Designing a nanobody against a cyanobacterial mobile element protein

The target is a mobile element protein from Cyanophyceae, or possibly one domain of it: MLKKNWKTEELIENWTLIPSELELVNQKREANKIGFVVFLKYFQLMAHFPDYPSEIPEQVIAYISNQLNISPKTYFDYNWQGRSAKAYRVEIRILFNFKIATLEDCSTISDWLIAEIIQGRAKI

The starting nanobody, numbered sequentially along its chain: QVQLVESGGGLVQAGGSLRLSCAASGSVSSIGIMGWYRQAPGKQRDFLAVIKSSGSTDYADSVKGRFTISRDNAKNTAYLQMNSLKVEDTAVYYCAAFFLDYPLQWYWGQGTQVTVSS

The two are predicted to dock like this:
Amino acid sequence: MLKKNWKTEELIENWTLIPSELELVNQKREANKIGFVVFLKYFQLMAHFPDYPSEIPEQVIAYISNQLNISPKTYFDYNWQGRSAKAYRVEIRILFNFKIATLEDCSTISDWLIAEIIQGRAKI
Amino acid sequence: QVQLVESGGGLVQAGGSLRLSCAASGSVSSIGIMGWYRQAPGKQRDFLAVIKSSGSTDYADSVKGRFTISRDNAKNTAYLQMNSLKVEDTAVYYCAAFFLDYPLQWYWGQGTQVTVSS
């Protein structure tokens, strides 16, 4: 599904954090940052989350690690079944769905998106 | 040593248009990503638009439909066409770029003032 070899231009195109994304990532605990970036950028590229950590080529992990100046070991130690990983996937879905709803019509934002933001996500 | 120089800012009436330019100078091979940000007094720096070497773009919702980012790869230059300007668009506008070659980091311009009068 995700290709295994990336040219430098492709790494920059698909796996580079723009300054506003860097601000969001910097709010996360260091142990969680690479995992969060993988969820964010993979979802932007594929429109779903990866099922397993090994789906992400080491080349991509090294690129993200270098961008953030943190050890790639934090990714390999990251618990994909844990509380933060579940919360991050929810956060990323909300960010993506809210952007789509805003593009459609601000006066007709769907009731389920509002309910997800106010009632379901406020506790996570 | 790489520098980004913004130009094209100035005073414009509400409803008017401006085109900003951001030129990279120095020994650069190619620009991977270019973007525009702005900062009004007392506010945080806001994302406006980004364009990748592929031509792929993304925009902040607040400017979508009014602002258009483009790039000229031969000149290592990005442009921001700003239409239907509002007083709320008054800010210092900053160019940011991420180059294909080392170091892998964002570079920022000095900024250009845009003032929209009513």

Every structure and outcome here is a computer prediction, with binding judged by how a model scores the interface and never measured.

The first design makes two replacements in the nanobody's CDR3 loop, Phe98→Leu and Phe99→Pro. Phe98 rests against the target's Ile12 and Thr16, while Phe99 only grazes Ile12. The pair is predicted to be severely damaging, and the starting sequence remains the incumbent, the best design so far. No reliable bound structure emerges. Proline may distort the loop's backbone, but its effect cannot be separated from that of the leucine.

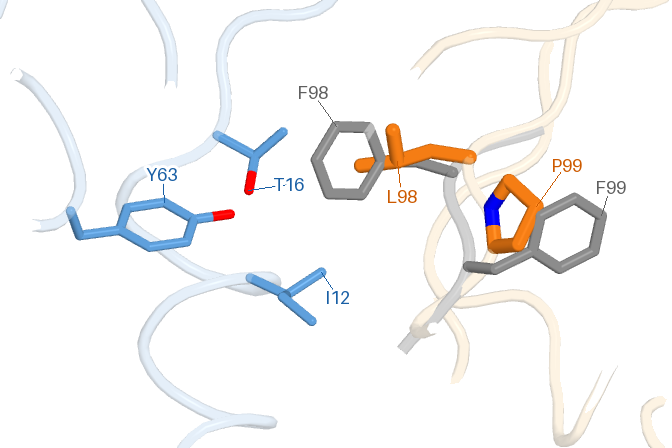
Phe98→Leu and Phe99→Pro, with old side chains in gray, new ones in orange, and the target's Ile12, Thr16 and Tyr63 in blue. Each close-up shows one of several predicted models, with close polar atoms joined by dashes; only those that persist from model to model count as bonds in the text.

Asp58→Glu lengthens a CDR2 side chain that forms a salt bridge with the target's Lys99. It is predicted to be tolerated, with no real gain, so the incumbent stays. Glutamate keeps the bridge but also lies near the target's Glu21, a like charge. The extra reach seems to offer nothing useful.

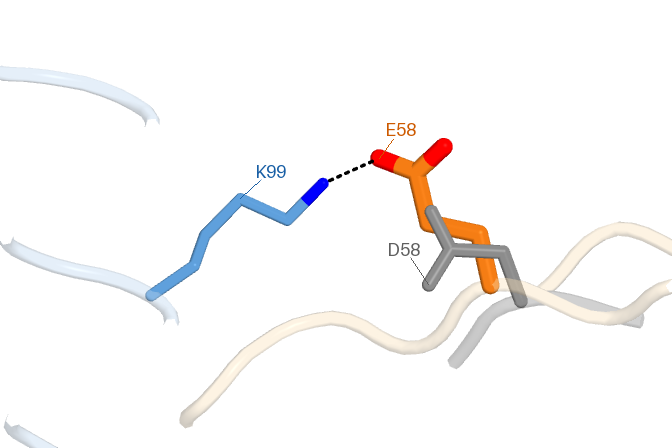
Asp58→Glu beside the target's Lys99.

The next design combines Phe98→Leu with Trp106→Tyr, both in CDR3. Phe98 covers the target's Ile12 and Thr16, while Trp106 lies against its Ile18 and Pro19 and hydrogen bonds to the backbone of its Leu17. This design scores far below the incumbent and cannot be placed on the target with confidence. Tyrosine may be unable to reproduce tryptophan's combination of a broad ring and a well-placed hydrogen bond donor, though either replacement could be responsible.

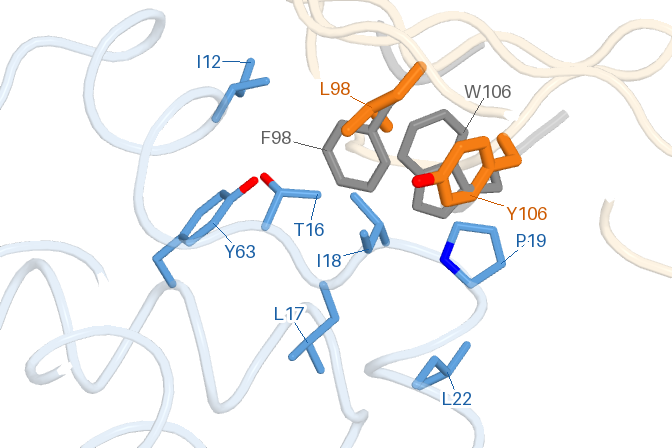
Trp106→Tyr and Phe98→Leu with target residues including Ile12, Thr16, Leu17, Ile18 and Pro19.

Ser53→Asn changes a CDR2 residue that just brushes the target's Glu13. The score is essentially unchanged, and serine stays. Asparagine makes the same faint contact, suggesting that another small polar group finds little more to do here.

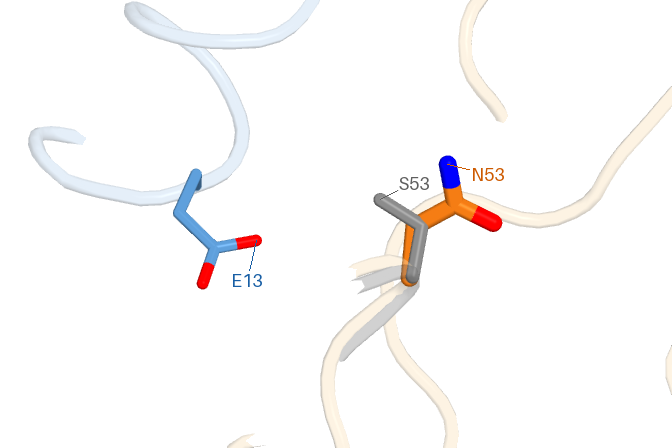
Ser53→Asn near the target's Glu13.

Further along CDR2, Ser56→Arg replaces another serine at the fringe of the target's Glu13. It is predicted to stabilize the complex, and this design becomes the incumbent. Arginine forms a salt bridge with Glu13 and a hydrogen bond to the target's Asn14, so its length and positive charge probably let it engage groups that serine could hardly reach. The nanobody's framework residue Tyr37 also gains a hydrogen bond and packing with the target's Ser20.

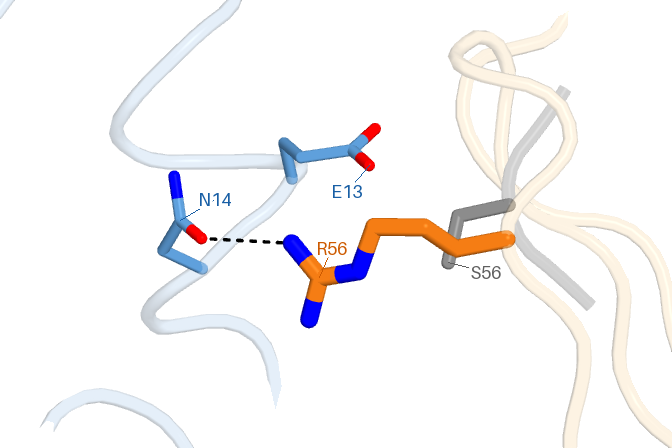
Ser56→Arg with the target's Glu13 and Asn14.

Lys52→His in CDR2 comes together with Phe98→Met in CDR3. Lys52 lies along the target's Glu13 and hydrogen bonds to its backbone, although it also sits near the positive charge of the target's Lys41. Phe98 still contacts the target's Ile12 and Thr16. The combination is predicted to destabilize the complex greatly and is dropped. There is no dependable structure to inspect. Histidine may be too short to keep the backbone bond, but the methionine could also contribute.

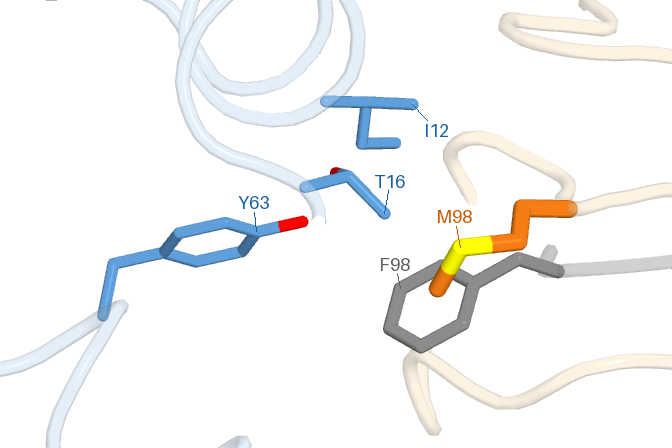
Phe98→Met with the target's Ile12, Thr16 and Tyr63.

Another design pairs Ser54→Arg with Trp106→Leu. Ser54, in CDR2, hydrogen bonds to the target's Glu13, and Trp106 spans the target's Leu17, Ile18 and Pro19 while holding its backbone hydrogen bond. By the score, the result is far inferior to the incumbent, and its binding arrangement is uncertain. Leucine's side chain cannot donate a hydrogen bond, which is one plausible cause. Crowding by the much larger arginine is another.

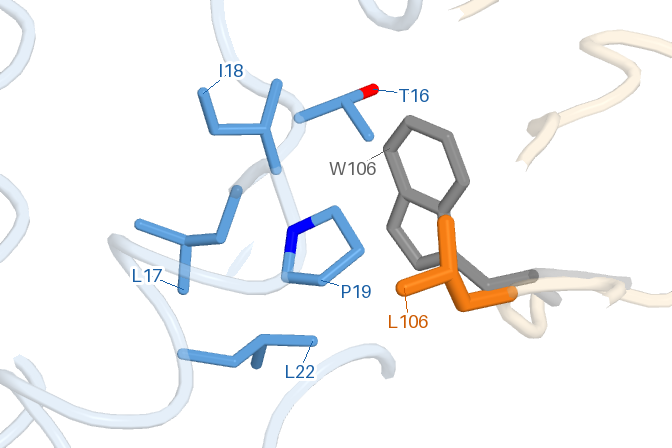
Trp106→Leu, overlaid on the earlier design's pose, with the target's Thr16, Leu17, Ile18, Pro19 and Leu22.

Leu100→Ile moves the branch point of a CDR3 side chain that touches the target's Glu9 and Ile12. It scores about level with the incumbent and is not adopted. Isoleucine keeps the Ile12 contact and gives up Glu9, while the nanobody's Ser53 loses a hydrogen bond that it makes to the target's Glu13 in the incumbent. Nonpolar contact with Ile12 may be what matters most at this position.

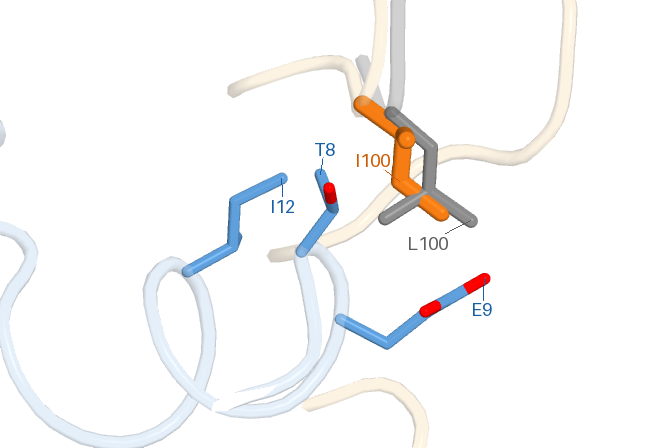
Leu100→Ile with the target's Thr8, Glu9 and Ile12.

Gly32→Leu in CDR1 is tried with Phe98→Asn. The glycine scarcely reaches the target's Ile12, whereas the phenylalanine presses on both Ile12 and Thr16. Together they are predicted to be damaging, and the incumbent holds. Leu32 now meets Ile12, but Asn98 only skims its two target neighbors. Elsewhere, the nanobody's Asp61, Pro103 and Leu104 gain contact with the target's Lys99, Ile12 and Gln67, respectively, while its Leu100 stops packing against Ile12 and its Trp106 against Leu17. The new contacts apparently fail to repay the lost ones, though neither replacement can be blamed alone.

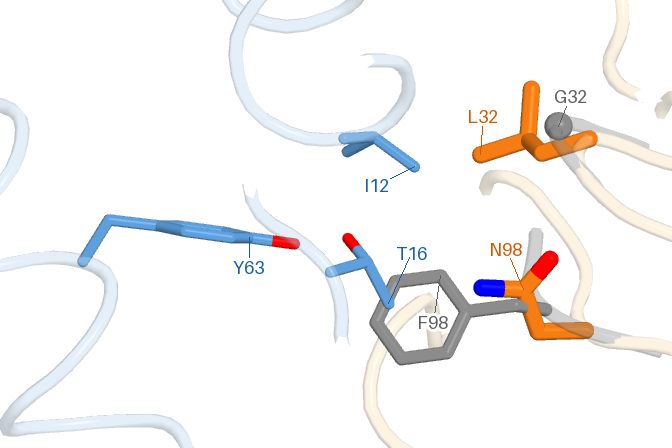
Phe98→Asn and Gly32→Leu with the target's Ile12, Thr16 and Tyr63.

Next come Ser53→Leu in CDR2 and Leu104→Gln in CDR3. Ser53 hydrogen bonds to the target's Glu13, and Leu104 lightly touches the target's Ile12 and Tyr63. The pair is predicted to be advantageous, and both join Arg56 in a new incumbent. Leu53 leans on the target's Glu9 and bonds to Glu13 through its own backbone, and the nanobody's Ser54 adds a backbone bond to Glu13 too. Gln104 makes only glancing contact with the target's Thr8, Ile12 and Tyr63. The contacts suggest a closer fit of CDR2, but neither replacement is tested separately.

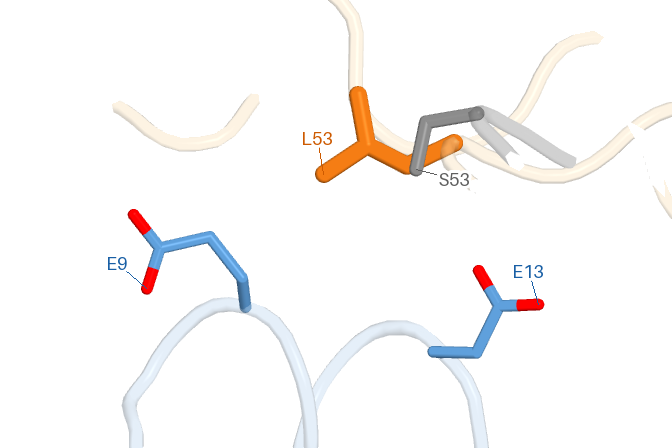
Ser53→Leu with the target's Glu9 and Glu13.

Leu100→Ile returns on this new background, where leucine again touches the target's Glu9 and Ile12. It is predicted to be tolerated without benefit, so leucine stays. Isoleucine once more retains only Ile12. This time the nanobody's Arg56 also loses its bonds to the target's Glu13 and Asn14, which suggests that they are dispensable in this setting.

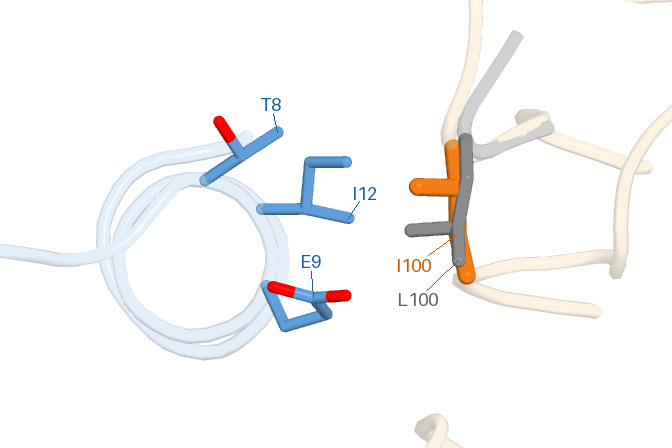
Leu100→Ile beside the target's Thr8, Glu9 and Ile12.

Ser54→Thr is combined with Phe98→Asn. Ser54 hydrogen bonds to the target's Glu13 through both backbone and side chain, and Phe98 sits on the target's Ile12 and Thr16. This design scores above the incumbent and takes its place, carrying both replacements forward. Threonine keeps the bonds and adds packing against Glu13, plausibly through its extra methyl group, while Asn98 hardly reaches Thr16. The nanobody's Leu53 and Pro103 now contact Ile12, and Pro103 also meets the target's Tyr63. Its Leu100 and Trp106 lose packing with the target's Glu9 and Leu17, respectively. Other residues seem to compensate for the missing ring. Since Asn98 also appeared in an inferior design, its effect probably depends on its company.

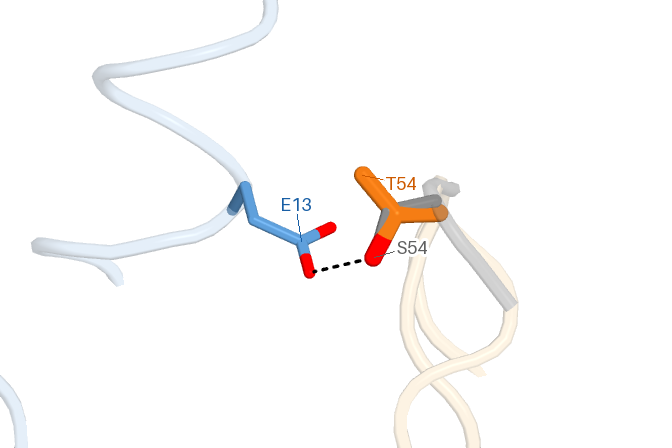
Ser54→Thr with the target's Glu13.

Ile33→Lys in CDR1 is paired with Gln104→Tyr in CDR3. Ile33 nestles against the target's Ile12 and Thr16, and Gln104 now rests on the target's Gln67. The pair is predicted to be strongly destabilizing and is discarded, with no trustworthy complex to examine. Burying a charge against a largely nonpolar patch is a likely cost, though the bulky tyrosine may also interfere.

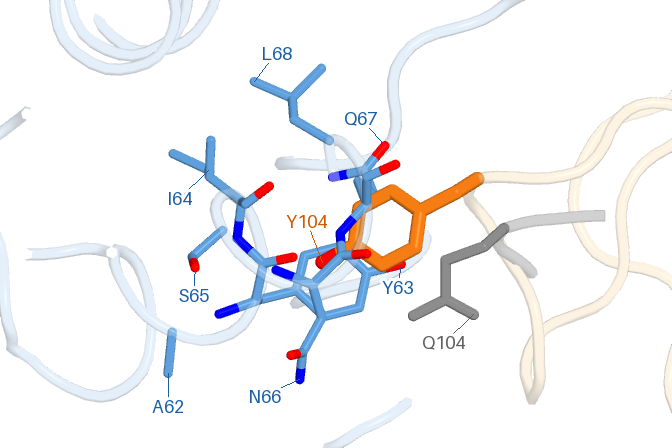
Gln104→Tyr, overlaid on the earlier design's pose, with target residues including Tyr63, Asn66 and Gln67.

Asp58→Asn and Trp106→Ala alter two separate contacts: the salt bridge to the target's Lys99, and the tryptophan's hold on the target's Leu17 backbone, Ile18 and Pro19. The design falls far below the incumbent in score, and the model finds no convincing way to seat it. Asparagine removes the charge and alanine removes the whole ring system, so both losses may matter.

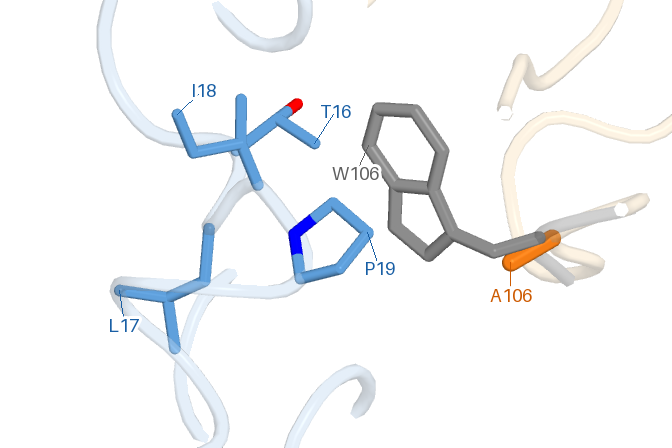
Trp106→Ala, overlaid on the earlier design's pose, with the target's Thr16, Leu17, Ile18 and Pro19.

Trp106→Leu is then made alone, replacing the side chain that bonds to the target's Leu17 backbone and covers its Ile18 and Pro19. It is predicted to be highly damaging, and tryptophan stays. Leucine keeps only the Pro19 contact. This design isolates the position, and it suggests that a hydrophobic side chain is not enough without the breadth and hydrogen bond of the indole ring. That reading fits the poor scores of every paired design that removed this tryptophan.

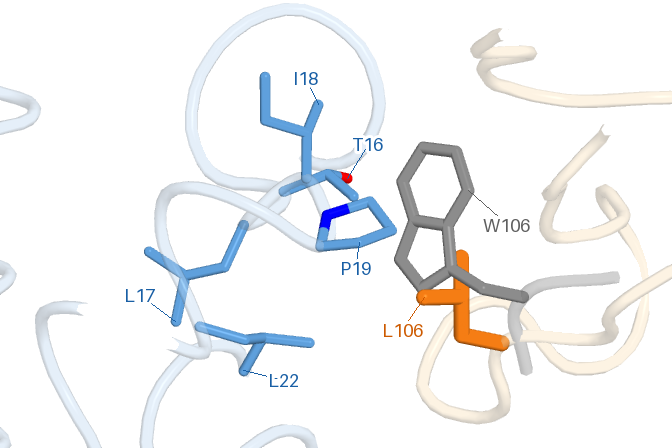
Trp106→Leu with the target's Thr16, Leu17, Ile18, Pro19 and Leu22.

The best design overall carries Ser53→Leu, Ser54→Thr, Ser56→Arg, Phe98→Asn and Leu104→Gln. It is far superior to the starting nanobody by the score, and its interface is predicted with confidence.

Its sequence is: QVQLVESGGGLVQAGGSLRLSCAASGSVSSIGIMGWYRQAPGKQRDFLAVIKLTGRTDYADSVKGRFTISRDNAKNTAYLQMNSLKVEDTAVYYCAANFLDYPQQWYWGQGTQVTVSS

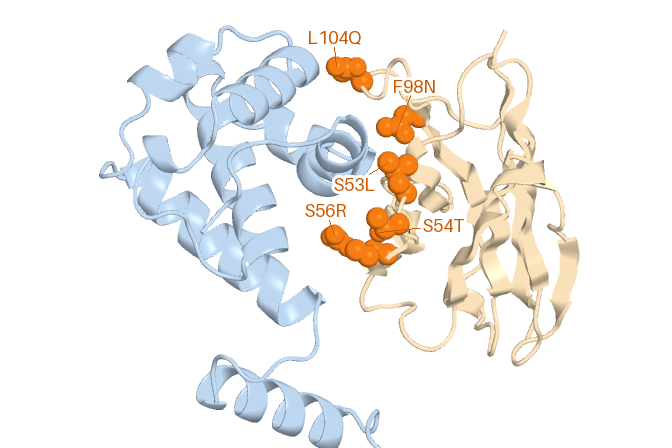
The whole final complex, with the target in pale blue, the nanobody in pale orange, and side chains that differ from the start as orange spheres.

The predictions favor a binder that covers the target's stretch from Leu17 to Ser20 with large, mostly aromatic side chains. Tryptophan at nanobody position 106 has the clearest support. Around it, the nanobody's Tyr37, Phe47, Val50 and Trp108 complete the modelled patch, though none of them is varied. The target's Ile12 also appears to want nonpolar neighbors, supplied by the nanobody's Ile33, Leu53, Pro103 and either leucine or isoleucine at position 100. With those present, position 98 need not be aromatic.

At the target's Glu13, the predictions favor hydrogen bonds combined with close packing from CDR2, provided by Lys52, the backbone of Leu53, and Thr54. Arginine at position 56 is advantageous when introduced, although its contacts do not persist in the final model. Either acidic residue at position 58 can pair with the target's Lys99. The nanobody's Arg45 forms another salt bridge with the target's Glu23, and its Gln104 lies against the target's Gln67.

Above all, the predictions argue against replacing Trp106. They also give reason for caution about lysine at nanobody position 33, histidine at 52, arginine at 54, proline at 99, and leucine at 32, though each of these appears only alongside a second replacement.